# Reshaping a nanobody against a bacterial DUF4440 protein

The surface this nanobody covered, on a bacterial DUF4440 domain-containing protein, spanned several strands, a flanking helix and nearby loops. It mixed many acidic side chains with hydrophobic patches and an occasional basic residue.

Target sequence: MTNEIENVRNVLCEWYVAMENHDTKKLAAALSDTFLLIEHDELLDGKYLIEMLSGEEDSTLVANLHDFHITVSGDTAWSTHRNSEVFTSPTKEPLALEFLETVVLIKKDGNWLMDRYHATRLSPAEI

Starting nanobody sequence: QVQLVESGGGLVQAGDSLRLSCAASGRINKNGLMGWFRQALGKEREFVAVIKWFSGRTYYTDSVKGRFTISRDNAKNTVYLQMNSLKPEDTAVYYCARFPLNDVDIFRDPSYALYWGQGTQVTVSS

Predicted starting complex, target first:
């Protein structure tokens, strides 16, 4: 029971490690066949997401997921959490972004896969 | 390394048209916004137009609506700004910018841009 909460948290955190490492195979492997991302006013599927995350070659994203609220119910889970991201590029100071996110996961063949991803960008630190 | 290169600026008369181009080198992340800002002498850099790279949806500052059109060519990694019915108040250095997110509010603060071009001068004489 508590091990599944940790397994879900690990899938979410490890996905961002794969993104930092530009490991598109690992990024794709964590998504279900029915994956959808809500990004502002657009609805994106997994194929488009992986293409977008193939990335600008000089930029790096580091994410810190924290303040998790995870529920596991059978082969379904959902997590609401905060995400503090830092983008780096060679041409400007690091860019810090903050998000409040909800991710729905499904368990298939013993693996937790992300099925829905909804993120809201929070106001800049200038609150 | 991603670089943004603007071209197409020049000296024109009021009422004329110009077309600006911004070519991007290197791999472009399709999860974001690309667009145009301008800076008149002695003024702050201001938003002109942006396009969502993925969907092609566009946004304009009010003073250019109906006169300027932003578009993109995915195959050439290039964004364009067609400027019609130019006015002396359009005189500025025009900068191409790339933003990391597909969030329309992010372009309201130019500090969120990941990359800037070096700019191209547009001068509209009366």

All structures and binding outcomes here were computed, and none was measured. Residues are numbered sequentially along each chain, without an antibody numbering scheme, and CDR1 to CDR3 are the nanobody's binding loops. Each design was made from and compared with the current lead, initially the starting nanobody.

1. F54P+N102R was classified as neutral for predicted affinity. In CDR3, Asn102 had hydrogen-bonded to target Glu39 and Glu42, whereas arginine formed salt bridges with Glu39, Glu85 and Glu101. In CDR2, Pro54 kept phenylalanine's contacts with target Leu44 and Tyr48. Binder Leu101 left target Leu97 and Phe99, possibly offsetting the new charge pairing. Neither substitution was kept.

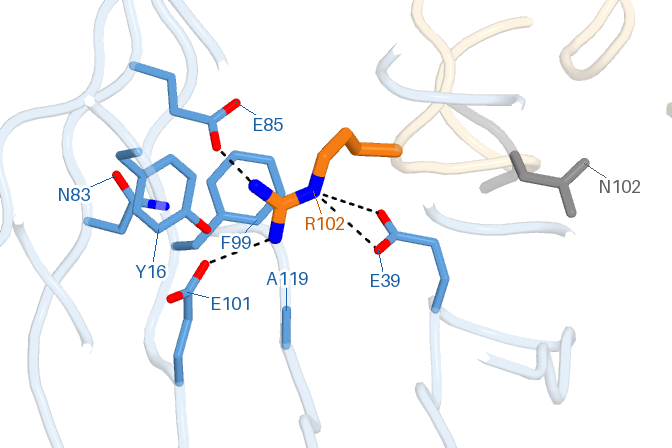
N102R near target Glu39, Glu85 and Glu101, with the old binder laid onto the new pose (old side chain gray, new orange, target residues blue). Each close-up shows one of several predicted models, with close polar atoms joined by dashes; only those that persist from model to model count as bonds in the text.

2. With F54P+D103A, the predicted result was an improvement in binding. Pro54 rested against target Tyr48 and Glu51, while Ala103 gave up aspartate's salt bridge to target Arg121. The pose shifted, bringing binder Arg27 to target Glu56 and Asp58. This comparison could not separate the substitutions, and both entered the current lead.

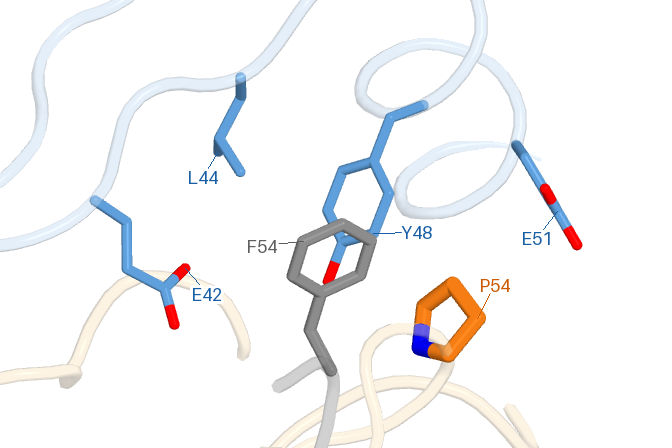
F54P beside target Glu42, Leu44, Tyr48 and Glu51.

3. The Y115V variant's modelled grip was looser than before. Tyr115, at the end of CDR3, had leaned on target Ser89, but valine only grazed Thr91. Binder Arg27 also lost its hold on target Asp58, suggesting that the large ring helped seat this edge of the interface. Tyrosine stayed.

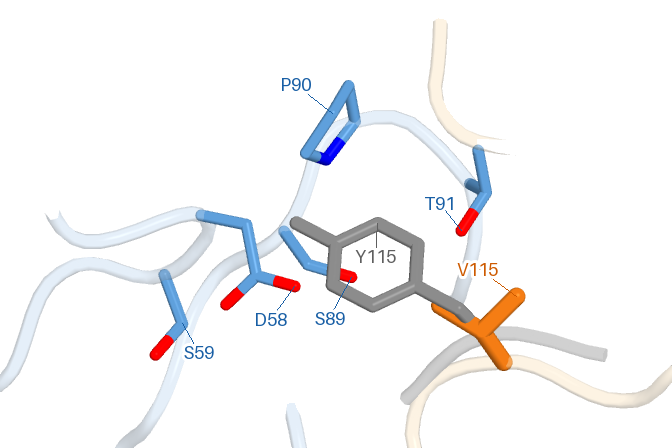
Y115V near target Asp58, Ser89 and Thr91.

4. Swapping in N102R alone left the nanobody a stronger predicted binder. Asn102 had hydrogen-bonded to target Glu85. In a shifted pose, arginine formed salt bridges with target Glu39, Glu85 and Glu101, hydrogen-bonded to Tyr16 and lay against Phe99, a natural fit for a long, positive side chain. This design became the current lead. It differed from design 1 only in having Ala103, so a neighbouring aspartate may have blunted arginine's benefit there.

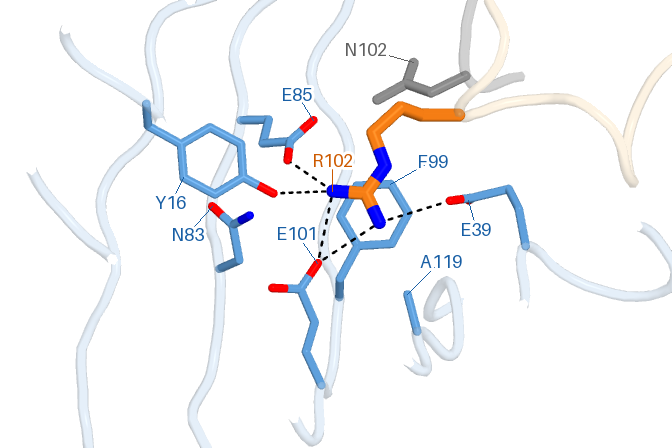
N102R among target Tyr16, Glu39, Glu85, Phe99 and Glu101.

5. I28T came out as affinity-neutral in the prediction. The backbone of CDR1 Ile28 had hydrogen-bonded to that of target Gly55, while threonine only brushed Gly55 and Glu56. Binder Trp53 gained contact with target Met52. The backbone bond seemed dispensable, and the current lead was unchanged.

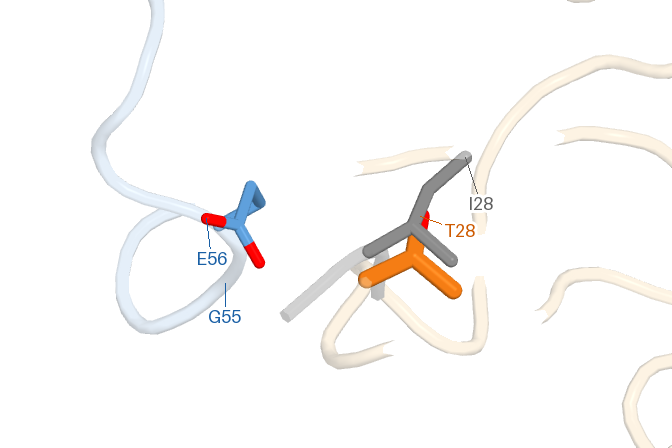
I28T beside target Gly55 and Glu56.

6. When the binder took on R102N+D105Y, the result was a large loss of predicted binding. Arg102 had engaged the target's glutamate cluster, and Asp105 had touched target His40 and paired with Arg121. Removing both charges plausibly cost CDR3 its anchoring, but the variant could not be placed reliably, so its contacts were unknown. It was discarded.

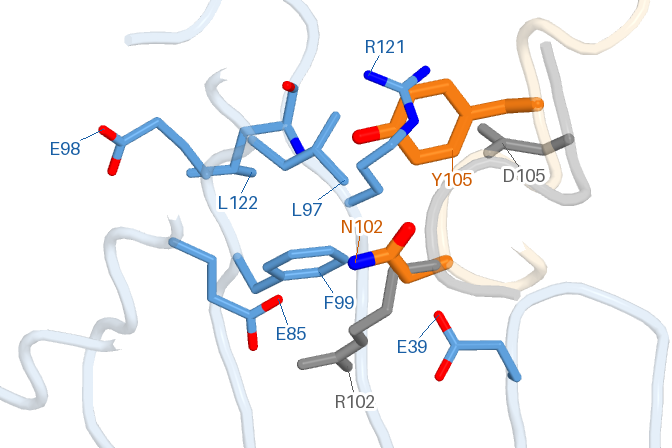
R102N+D105Y laid onto the earlier design's pose, near target Glu39, Glu85, Phe99 and Arg121.

7. The computed grip of Y59K+Y115T was far looser than the current lead's. Binder Tyr59 had only skimmed target Asp41, while Tyr115 had hydrogen-bonded to target Asp58. Neither replacement found a steady partner. The outcome echoed the earlier cost of shrinking Tyr115, although lysine may have contributed, and both were dropped.

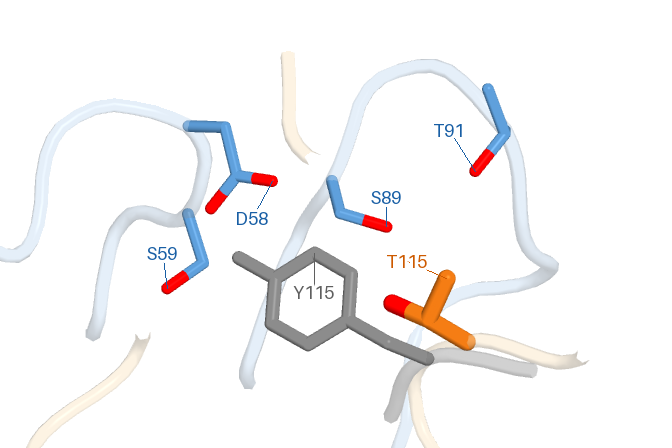
Y115T near target Asp58, Ser59, Ser89 and Thr91.

8. Introducing N29H+L101F left an about equally good binder in the model. His29 stayed against target Met52 but lost asparagine's hydrogen bond to the Glu51 backbone. Phe101 also kept target Met52, trading leucine's contacts with Glu39 and Leu44 for Leu53. This hydrophobic patch apparently had room for a ring, but the pair was not adopted.

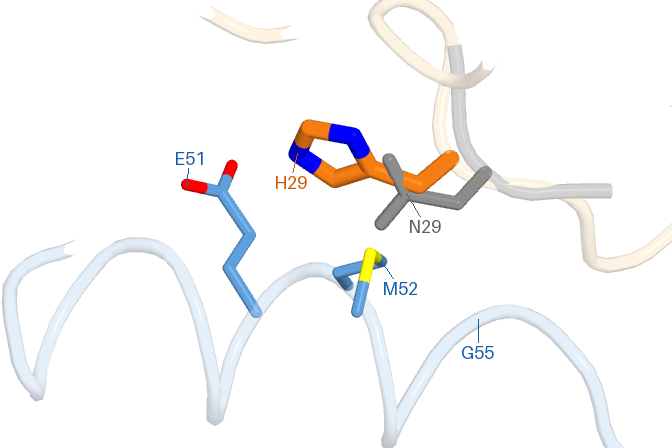
N29H beside target Glu51, Met52 and Gly55.

9. S55T+A113L was predicted to be strongly affinity-reducing. Binder Ser55 had hydrogen-bonded to target Glu42 through both side chain and backbone, and threonine kept only the side-chain bond. Leu113 lost alanine's backbone bond to target Lys92. Extra bulk at either site may have disturbed a close approach of the backbone, and the smaller residues stayed.

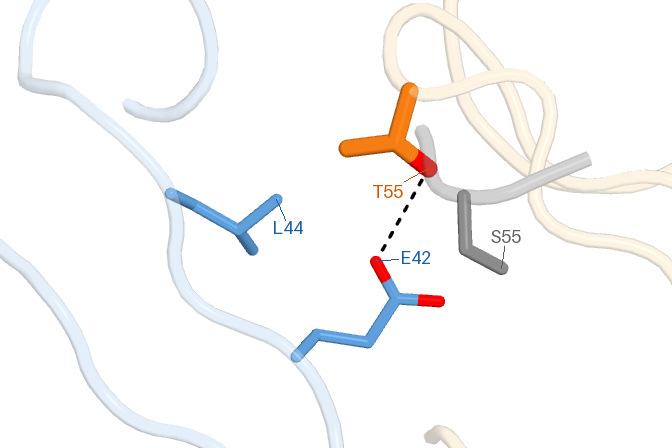
S55T beside target Glu42 and Leu44.

10. Giving the binder P54L+L114E resulted in a computed loss of binding. Leu54 added target Tyr48 to proline's contacts with Glu42 and Leu44. Glu114 hydrogen-bonded to target Ser59, where leucine had lightly touched Glu56, Phe87 and Lys92, and binder Arg27 lost its salt bridge to target Glu57. A negative charge beside this acidic loop was one plausible cost. Neither change was retained.

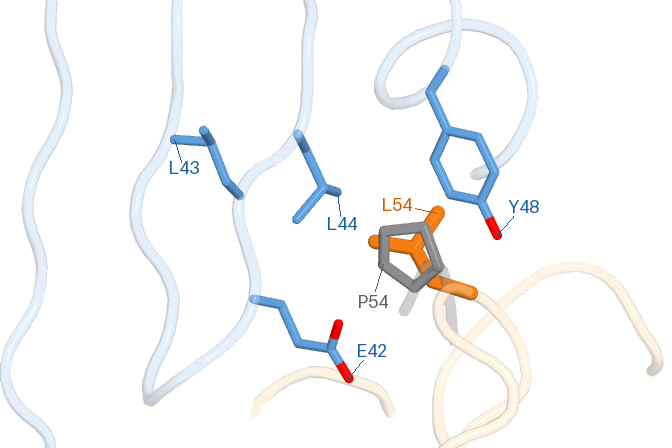
P54L near target Glu42, Leu43, Leu44 and Tyr48.

11. The N29I+R102A variant's predicted hold was much looser than before. Ala102 still touched target Phe99 but could not replace arginine's bonds to Tyr16 and the glutamate cluster. Ile29 lost asparagine's contacts with target Glu51 and Met52. The missing salt bridges seemed the likelier cause, though the pairing left that unproven, and the current lead stood.

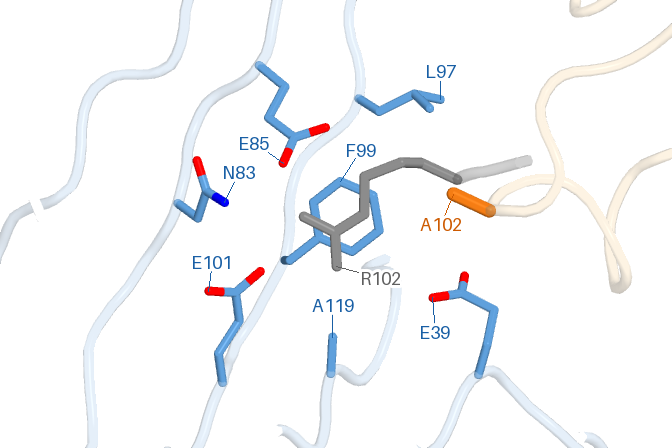
R102A facing target Glu39, Glu85, Phe99 and Glu101.

12. Swapping in N31V+A103D made for a far weaker predicted binder. Val31 settled against target Tyr48 and Met52, which asparagine had only grazed. Asp103 regained the salt bridge to target Arg121, but binder Arg102 lost its hydrogen bond to target Tyr16 and its close fit against Glu85. This again hinted that Asp103 interfered with its neighbour, although valine could have shared the blame. Both were rejected.

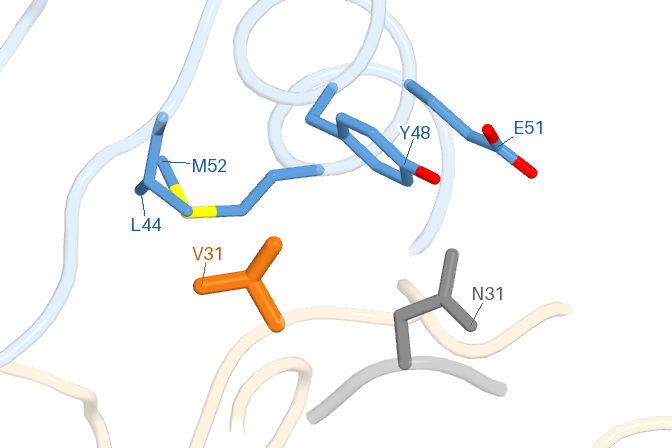
N31V near target Leu44, Tyr48, Glu51 and Met52.

13. S111K was classed as neutral for computed affinity. Binder Ser111 had made a backbone hydrogen bond to target Lys92, whereas lysine made only glancing contact with Lys92 and Leu95. Binder Arg27 also parted from target Glu57. Neither interaction appeared essential, and serine was kept.

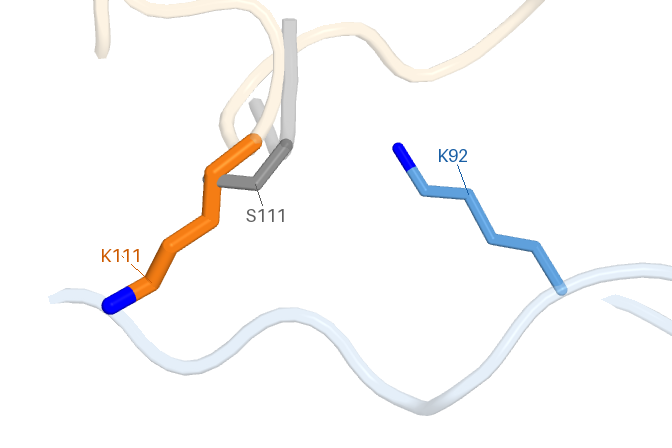
S111K beside target Lys92.

14. With P54L+I106E, the expected result was a large loss of binding. Leu54 touched target Glu42 and Leu44 as proline had, and Glu106 added a salt bridge to isoleucine's contact with target Arg121. Binder Ser55 lost its backbone bond to target Glu42, but the contacts did not readily explain so large a drop. The pair was discarded.

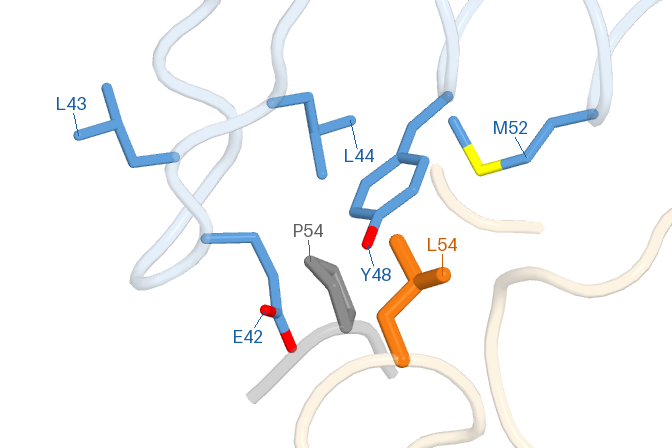
P54L near target Glu42, Leu44, Tyr48 and Met52.

15. The N29F+Y59P variant's modelled grip was tighter than before. Phe29 gave up asparagine's contacts with target Glu51 and Met52, and Pro59 lost tyrosine's faint touch on target Asp41. Neither held the target steadily, although binder Trp53 gained contact with target Met52. Direct contacts offered little explanation, leaving an effect on loop shape as one possibility. Both substitutions joined the current lead.

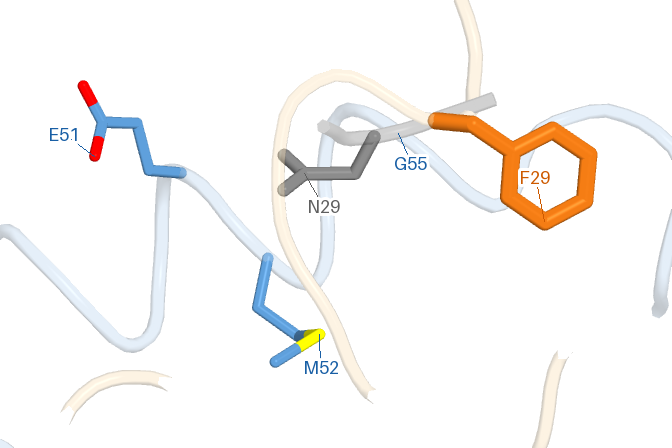
N29F near target Glu51, Met52 and Gly55.

16. Introducing L101F+R102W left the nanobody a weaker binder in the prediction. Phe101 kept target Met52 but exchanged Glu39 and Leu44 for Leu53, Glu56 and Leu61. Trp102 lay against target Phe87, Leu95 and Leu97, with none of arginine's salt bridges. The added hydrophobic contact apparently could not make up for the lost charge pairing, and neither change was kept.

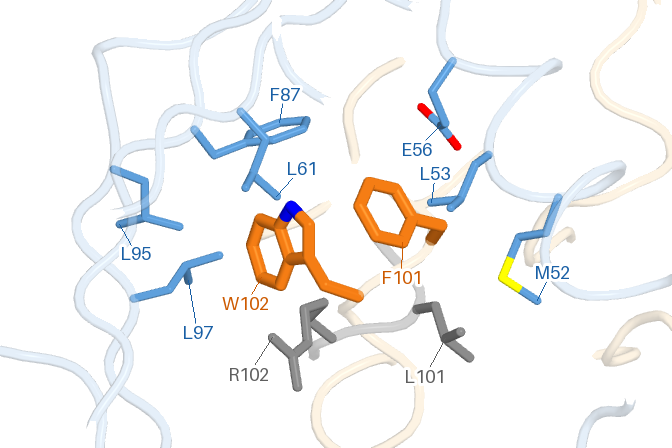
L101F+R102W among target Met52, Leu53, Leu61, Phe87, Leu95 and Leu97.

17. A113E was computed to be strongly affinity-reducing. Both alanine and glutamate at this CDR3 position scarcely reached target Lys92, so the contacts did not explain the loss. Since leucine here had also been part of a much weaker design, size may have mattered, perhaps along with repulsion from the acidic target. Alanine stayed.

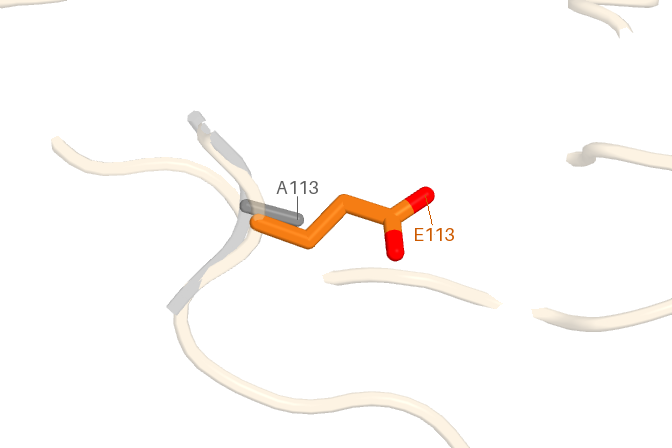
A113E, with no target residue close enough to be drawn.

18. When the binder took on W53P+Y112N, the result was an improvement in predicted binding. Pro53 kept tryptophan's contacts with target Tyr48 and Met52 but not Leu44. Asn112 only brushed target Leu95, where tyrosine had rested on Leu95 and Leu97. Meanwhile binder Asn31, Pro54 and Pro100 gained contact with target Tyr48, Leu43 and Leu95, respectively. Smaller side chains may have let the loops settle closer, and both were carried forward.

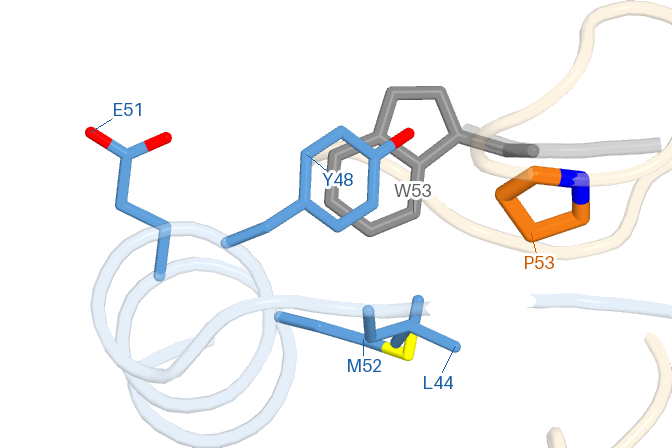
W53P beside target Leu44, Tyr48, Glu51 and Met52.

Design 18 was the best overall, carrying N29F+W53P+F54P+Y59P+N102R+D103A+Y112N. Its predicted binding was far better than the starting nanobody's, and its interface was modelled with confidence.

Final sequence: QVQLVESGGGLVQAGDSLRLSCAASGRIFKNGLMGWFRQALGKEREFVAVIKPPSGRTPYTDSVKGRFTISRDNAKNTVYLQMNSLKPEDTAVYYCARFPLRAVDIFRDPSNALYWGQGTQVTVSS

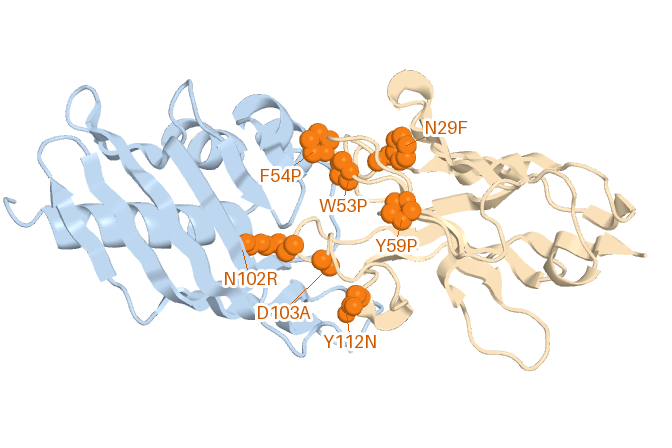
The whole final complex, with the target pale blue, the binder pale orange and side chains that differ from the start as orange spheres.

Against this target, the predictions most clearly favored a long, positive side chain at binder position 102, where arginine reached target Glu39, Glu85 and Glu101, together with a small, neutral residue at 103. Around that anchor, nonpolar Pro100 covered target Phe87 and Leu95, Leu101 covered target Leu44 and Met52, and acidic Asp105 paired with target Arg121. Tyrosine was preferred at binder position 115, where it ended up hydrogen-bonded to the target loop from Glu57 to Ser59.

In CDR2, the favored design set compact prolines at 53 and 54 against the surface around target Tyr48, while binder Lys52, Ser55 and Arg57 supplied positive charges and hydrogen bonds for target Asp41 and Glu42. None of these CDR2 residues was tested alone.

The predictions argued against replacing Arg102, shrinking Tyr115 or enlarging Ala113. They also disfavored the designs that introduced an acid at binder position 103, 106, 113 or 114, although only 113 was isolated. On this largely acidic surface, even a new salt bridge to target Arg121 was not enough to make such a design a better predicted binder.